# A nanobody against the receiver domain of Dictyostelium histidine kinase B

A surface that mixes charged and nonpolar side chains sets a binder two tasks: keeping water off the hydrocarbon while leaving the charges either solvated or paired. This site, on the response regulatory domain of hybrid signal transduction histidine kinase B from Dictyostelium discoideum, posed that problem. Its two helical stretches and adjoining loops placed glutamates and lysines among valine, leucine, alanine and methionine.

Target sequence: KILLVEDNFVNVKIFSKLLKDSGYIFDVAHNGVEAVECVKKGAYDLILMDCQMPEMDGFEATTAIRELEKSNLIESPPSKKHSHVVIVALTANSGYKDKQKCLSVGMNDFLQKPIKTSDILIQMIKKH

Starting nanobody (VHH): QVQLVEYGGGSVQAGGYLRLSCVASGSIAGALFTGWYRQAPGKERELVASINIRDKPDYADSVKGRFTISRDNAKNTVYLQMNSLKPEDTAVYYCAALIKRGEFYGYWGQGTQVTVSS

This is the structural model for those sequences.
Amino acid sequence: KILLVEDNFVNVKIFSKLLKDSGYIFDVAHNGVEAVECVKKGAYDLILMDCQMPEMDGFEATTAIRELEKSNLIESPPSKKHSHVVIVALTANSGYKDKQKCLSVGMNDFLQKPIKTSDILIQMIKKH
Amino acid sequence: QVQLVEYGGGSVQAGGYLRLSCVASGSIAGALFTGWYRQAPGKERELVASINIRDKPDYADSVKGRFTISRDNAKNTVYLQMNSLKPEDTAVYYCAALIKRGEFYGYWGQGTQVTVSS
Repeated sequence: KILLVEDNFVNVKIFSKLLKDSGYIFDVAHNGVEAVECVKKGAYDLILMDCQMPEMDGFEATTAIRELEKSNLIESPPSKKHSHVVIVALTANSGYKDKQKCLSVGMNDFLQKPIKTSDILIQMIKKH
Repeated sequence: QVQLVEYGGGSVQAGGYLRLSCVASGSIAGALFTGWYRQAPGKERELVASINIRDKPDYADSVKGRFTISRDNAKNTVYLQMNSLKPEDTAVYYCAALIKRGEFYGYWGQGTQVTVSS
């Protein structure tokens, strides 16, 4: 099960269509606060986390989710493939410093926006 | 370091009510959420009710309409009003919070027993 975290409604539509056409089950959150609420309510195997969002950005949301896991405040991922939820950053930036920030807050991987083909997204999901 | 202490547990007959309070040793105003979990014998701990930084409550389906969560930031206290109690509500109830103090930190209370007799 996938959680898509994206504040831009156009990007939500694009990513939702790609996930739906590929047969994935997913929920949508529109900011970091909603993402944390979703994770408290249910378990996810993968989170696609937009880095730049109002109220709570993707970096802050990731640190909150990792602390929820550390403190045993949320359930383990349902597939049991991983002991912790996989968080893939959605970022417009791909510089070395941007990648290091993603890793330092506990993200596992990143995708650069815009995502031009469904193959790139599907390959990332399958990798994890 | 924040400590959470639960109060208000006890024994009550079915159909009765209890009010739990969770007193924090530090500010909960910046808590991303505070909430109540419970663990019945032989079962996994479950989230019962939570209230987020925007004061939005959320409840497990099993307690909706019967339980109400609220908080008083001035007293660093979170309350759980439990009405129309049922024997299946019998559990140890734990207060928990995720609080940002620079970084996020998770905290648990030690729990308080609630017993509902039929």

All structures were modelled, and each outcome was a computed assessment of the interface that no experiment has confirmed. Residues are numbered sequentially along each chain, without an antibody numbering scheme. Every variant was built on and compared with the baseline, the best design up to that point.

## 1. Positions 33, 50, 97 and 106

Predicted affinity was far lower for p.Phe33Leu/p.Ser50Glu/p.Ala97Pro/p.Gly106Glu, which could not be placed reliably on the target. In the baseline, Phe33 of CDR1 had rested against target Lys40, Leu68 and Leu73, and Ser50 of CDR2 had hydrogen-bonded to that lysine. In CDR3, Ala97 had grazed target Leu73, and the Gly106 backbone had hydrogen-bonded to target Glu67. A smaller hydrophobe, a backbone-restricting proline or either new charge could have been responsible.

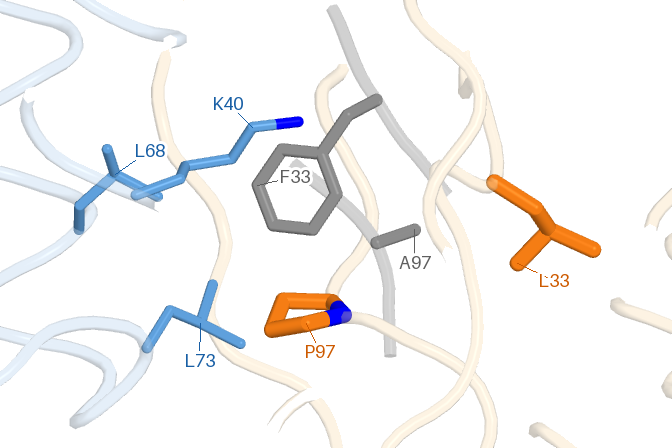
The p.Phe33Leu and p.Ala97Pro mutations are laid onto the baseline pose near target Lys40, Leu68 and Leu73, with old side chains gray, new ones orange and target residues blue. These views use one predicted model apiece and draw its polar contacts as dashes; a bond that most other predictions lack is treated as absent in the text.

## 2. Position 106

On its own, p.Gly106Asp was predicted to be very harmful, leaving no trustworthy binding mode. Glycine had brought the CDR3 backbone within hydrogen-bonding distance of target Glu67. Aspartate added both bulk and a negative charge beside that carboxylate, so crowding and repulsion were each plausible causes.

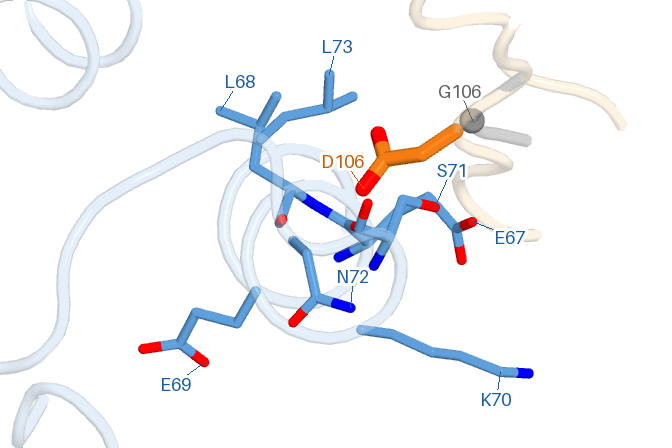
The p.Gly106Asp mutation is laid onto the baseline pose beside target residues Glu67 through Leu73.

## 3. Positions 50, 58, 98 and 106

The combination p.Ser50Asp/p.Asp58Glu/p.Leu98Met/p.Gly106Ser gave much lower predicted affinity and an uncertain pose. Binder Asp58, in CDR2, had formed a salt bridge with target Lys41 while lying close to the like-charged Glu37. Leu98, in CDR3, had covered target Ala64, Glu67 and Leu68. The mutations looked mild, but they also altered the residues that bonded to target Lys40 and Glu67. Loss of Gly106 was common to all the variants so far, though its share here could not be separated.

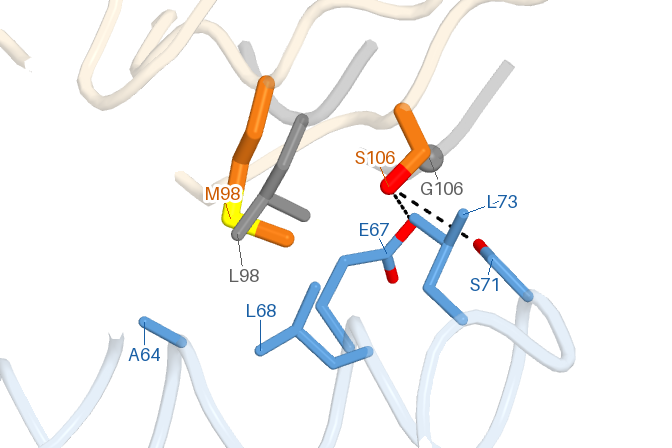
The p.Leu98Met and p.Gly106Ser mutations are shown with target Ala64, Glu67, Leu68, Ser71 and Leu73.

## 4. Position 52

With p.Asn52Arg, predicted affinity fell steeply and the model no longer settled on a complex. This CDR2 asparagine had only brushed target Val33 and Glu37. Arginine might have been expected to pair with the glutamate, but a nearby opposite charge helps only if the geometry allows it. The long side chain may not have fitted.

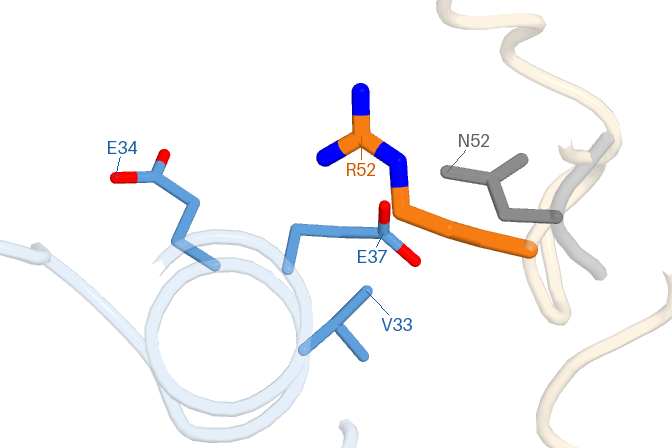
The p.Asn52Arg mutation is shown with target Val33, Glu34 and Glu37.

## 5. Position 104, glycine

The mutation p.Phe104Gly was predicted to be severely harmful, and no dependable pose remained. The CDR3 phenylalanine had lain across target Glu60, Thr63, Ala64 and Glu67, along one face of a helix. Glycine removed that cover and probably loosened the loop too.

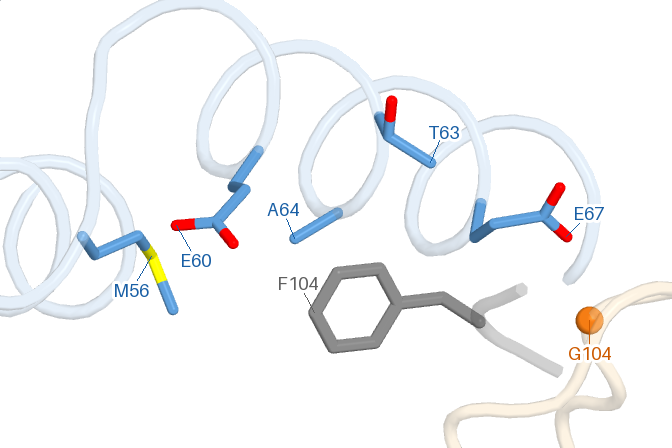
The p.Phe104Gly mutation is shown with target Met56, Glu60, Thr63, Ala64 and Glu67.

## 6. Position 104, lysine

For p.Phe104Lys, predicted affinity was far lower, again without a credible placement. Lysine offered a positive charge to target Glu60 and Glu67, but a flexible chain is a poor substitute for a flat ring. The result suggested that this patch favored broad nonpolar contact over charge pairing.

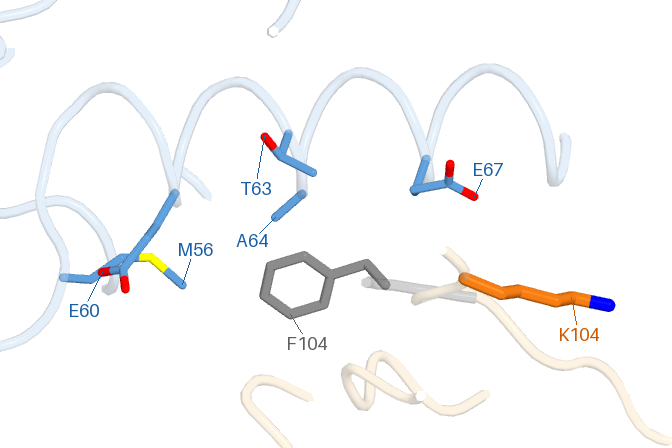
The p.Phe104Lys mutation is shown with target Met56, Glu60, Thr63, Ala64 and Glu67.

## 7. Positions 32, 33, 105 and 106

Together, p.Leu32Phe/p.Phe33Gln/p.Tyr105Arg/p.Gly106Gln were predicted to be very harmful, and the binder's position became indeterminate. Leu32 of CDR1 had sat against target Val36 and Met56, whereas Tyr105 of CDR3 had made only a glancing contact with target Glu67. The variant enlarged one CDR1 hydrophobe, made its neighbor polar, added a charge and replaced Gly106, so no single cause could be assigned.

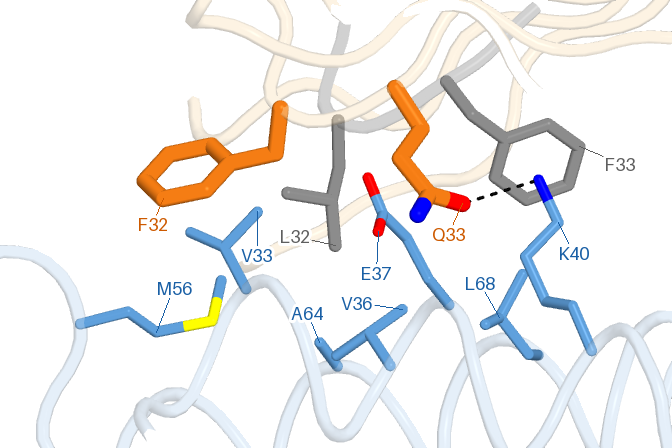
The p.Phe33Gln and p.Leu32Phe mutations are shown with target Val33, Val36, Glu37, Lys40, Met56, Ala64 and Leu68.

## 8. Position 54

The mutation p.Arg54Asn was predicted to be harmless but no real gain, so the baseline was kept. In CDR2, arginine's salt bridge to target Glu55 gave way to a hydrogen bond from asparagine to the same residue. A neutral partner apparently served about as well, perhaps because ion pairs gain little when water competes for them.

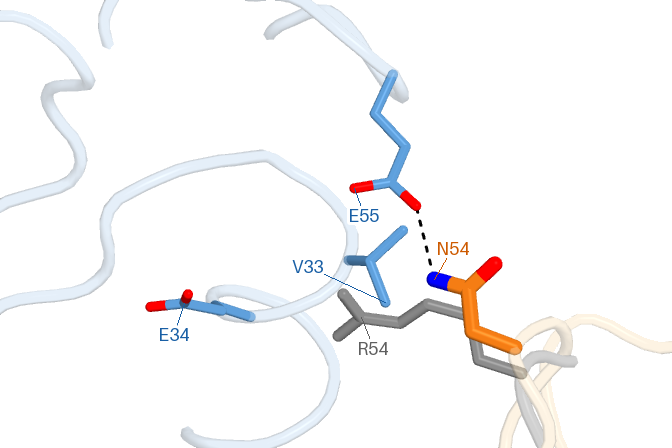
The p.Arg54Asn mutation is shown with target Val33, Glu34 and Glu55.

## 9. Position 104, histidine

Predicted affinity dropped sharply with p.Phe104His, and the pose could not be trusted. Histidine kept an aromatic ring, but a smaller and more polar one than had covered target Thr63, Ala64 and the flanking glutamates. Aromaticity alone seemed insufficient, which pointed to size and hydrophobicity.

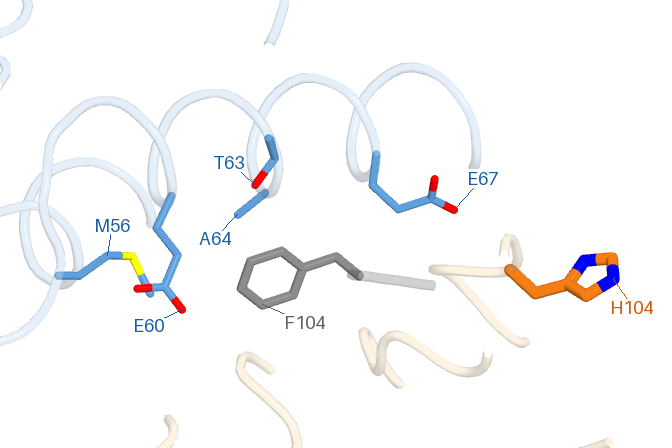
The p.Phe104His mutation is laid onto the baseline pose beside target Met56, Glu60, Thr63, Ala64 and Glu67.

## 10. Position 105

With p.Tyr105Gln, predicted affinity was higher, and this variant became the baseline. Glutamine, like tyrosine before it, only skimmed target Glu67, so the contacts did not explain the gain.

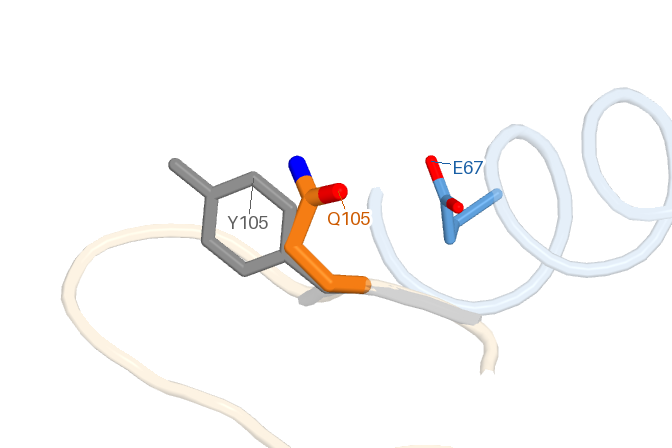
The p.Tyr105Gln mutation is shown with target Glu67.

## 11. Position 104, tryptophan

The mutation p.Phe104Trp was predicted to be helpful and joined Gln105 in the baseline. The indole kept phenylalanine's contacts with target Glu60, Thr63, Ala64 and Glu67 and also reached Met56. Elsewhere, framework Leu47 came to lie against target Lys40 and Glu75, while binder Glu46 approached the like-charged Glu75. Taken with glycine, lysine and histidine, the result suggested that position 104 needed a large, mostly nonpolar ring.

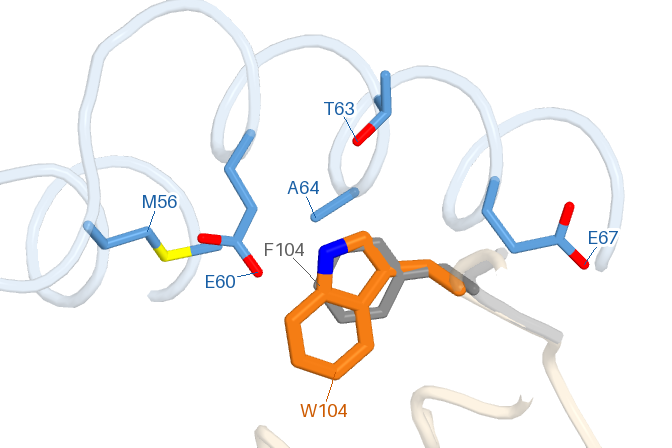
The p.Phe104Trp mutation is shown with target Met56, Glu60, Thr63, Ala64 and Glu67.

## 12. Positions 30, 54, 56 and 58

Higher predicted affinity came with p.Gly30Asn/p.Arg54Asn/p.Lys56Ser/p.Asp58Leu, and all four mutations were carried forward. Binder positions 30 (CDR1) and 56 (CDR2) made no persistent target contact before or after, and Asn54 again hydrogen-bonded to target Glu55. Leu58 gave up aspartate's salt bridge but still lay against target Lys41, and it removed the negative charge near Glu37. Binder Phe33 gained contact with target Val36, while Leu47 lost its contact with Glu75.

Relieving repulsion while covering the lysine's hydrocarbon stem was a reasonable explanation, but p.Asp58Leu was never tested alone.

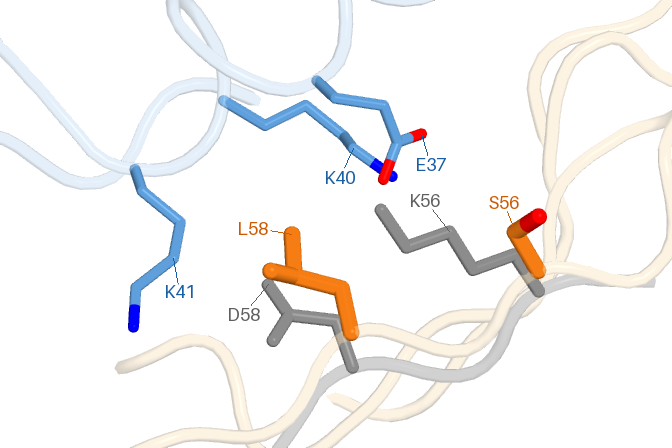
The p.Asp58Leu and p.Lys56Ser mutations are shown with target Glu37, Lys40 and Lys41.

## 13. Position 96

The single mutation p.Ala96Ser was predicted to be strongly harmful and left the binding mode unresolved. Alanine, at the base of CDR3, had made only marginal contact with target Leu73, hardly enough to explain such a loss. The added hydroxyl may have been poorly accommodated beside that leucine or may have disturbed the loop's footing.

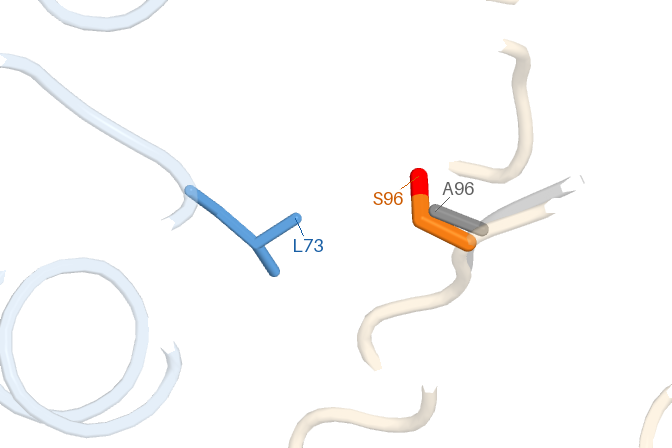
The p.Ala96Ser mutation is shown with target Leu73.

## 14. Positions 34, 98 and 103

Predicted affinity rose with p.Thr34Val/p.Leu98Phe/p.Glu103Gly, which became the baseline. Phe98 kept leucine's contacts with target Ala64, Glu67 and Leu68 and extended to Leu73. Binder positions 34 (CDR1) and 103 (CDR3) had no lasting target contact in either form. Wider nonpolar cover by Phe98 could have accounted for the gain, although the other mutations may have helped through loop shape or reduced negative charge.

The hydrogen bond from the Gly106 backbone to target Glu67 disappeared, so it was evidently dispensable in this design.

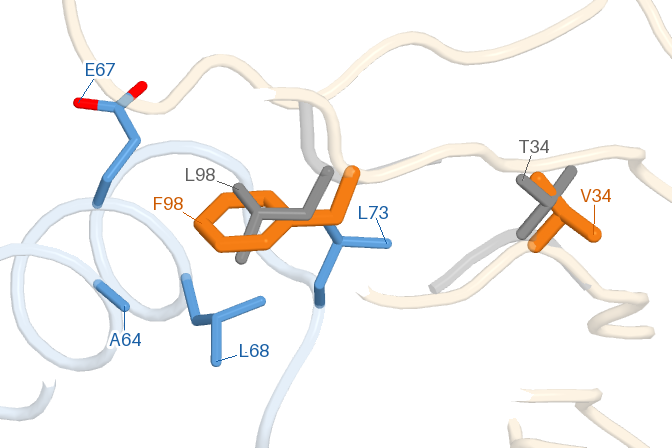
The p.Leu98Phe and p.Thr34Val mutations are shown with target Ala64, Glu67, Leu68 and Leu73.

## 15. Positions 32, 96, 98 and 106

For p.Leu32Pro/p.Ala96Leu/p.Phe98Leu/p.Gly106Phe, predicted affinity was much lower and no convincing complex emerged. Proline replaced the leucine lying on target Val36 and Met56, and position 98 lost the ring that had reached target Leu73. Large side chains also replaced Ala96 and Gly106, both of which had lightly touched that leucine. Leu98 had been compatible with earlier poses, so the other mutations were likelier causes, though none was isolated.

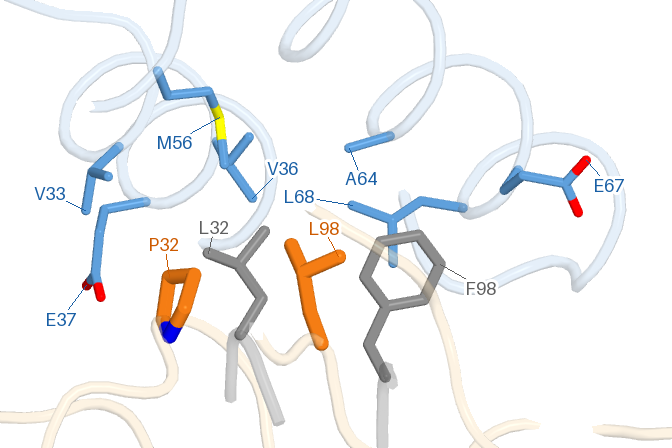
The p.Phe98Leu and p.Leu32Pro mutations are shown with target Val33, Val36, Glu37, Met56, Ala64, Glu67 and Leu68.

## The final design and what the site favored

Variant 14 was the best overall, with a confidently modelled interface and far higher predicted affinity than the starting nanobody. It carried p.Gly30Asn/p.Thr34Val/p.Arg54Asn/p.Lys56Ser/p.Asp58Leu/p.Leu98Phe/p.Glu103Gly/p.Phe104Trp/p.Tyr105Gln.

Final sequence: QVQLVEYGGGSVQAGGYLRLSCVASGSIANALFVGWYRQAPGKERELVASININDSPLYADSVKGRFTISRDNAKNTVYLQMNSLKPEDTAVYYCAAFIKRGGWQGYWGQGTQVTVSS

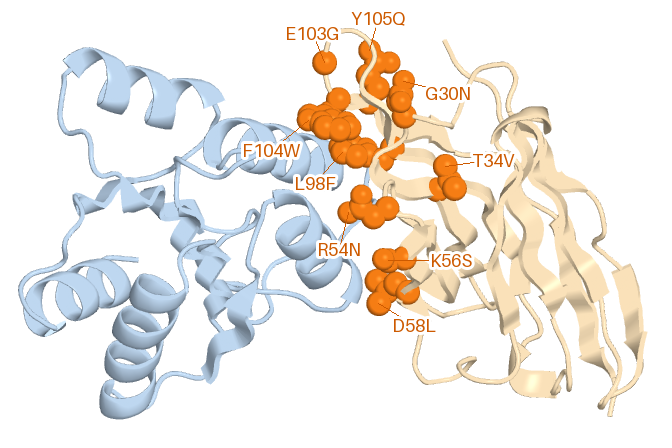
The whole final complex is shown with the target pale blue, the binder pale orange and side chains that differ from the start as orange spheres.

The predictions favored broad nonpolar cover, even among the target's charges. The clearest preference was for a large hydrophobic ring at binder position 104, with tryptophan spanning target Met56 and the helix from Glu60 to Glu67. Beside it, Phe98 covered target Ala64, Glu67, Leu68 and Leu73. Binder Leu32 and Phe33 together lay over target Val36, Lys40, Met56 and Leu68, while Leu47 and Leu58 rested on the target's Lys40 and Lys41 region.

Polar contacts persisted around this core, though their individual importance was untested. Binder Lys100 paired with target Glu60, and Ser50 hydrogen-bonded to target Lys40. Framework Tyr37 and Trp108 hydrogen-bonded to the target backbone at Leu73 and Ser71, respectively, and both leaned on Leu73. Neutral amides sufficed at binder position 54 and improved on tyrosine at 105.

The predictions argued for keeping binder Asn52, Ala96 and Gly106, despite their modest contacts. Arginine at 52 and serine at 96 were each predicted to be very harmful, as was every variant that replaced Gly106, although only aspartate was tested alone there. They also argued against small, polar or charged side chains at 104, and against adding a positive charge merely because a target glutamate lay nearby.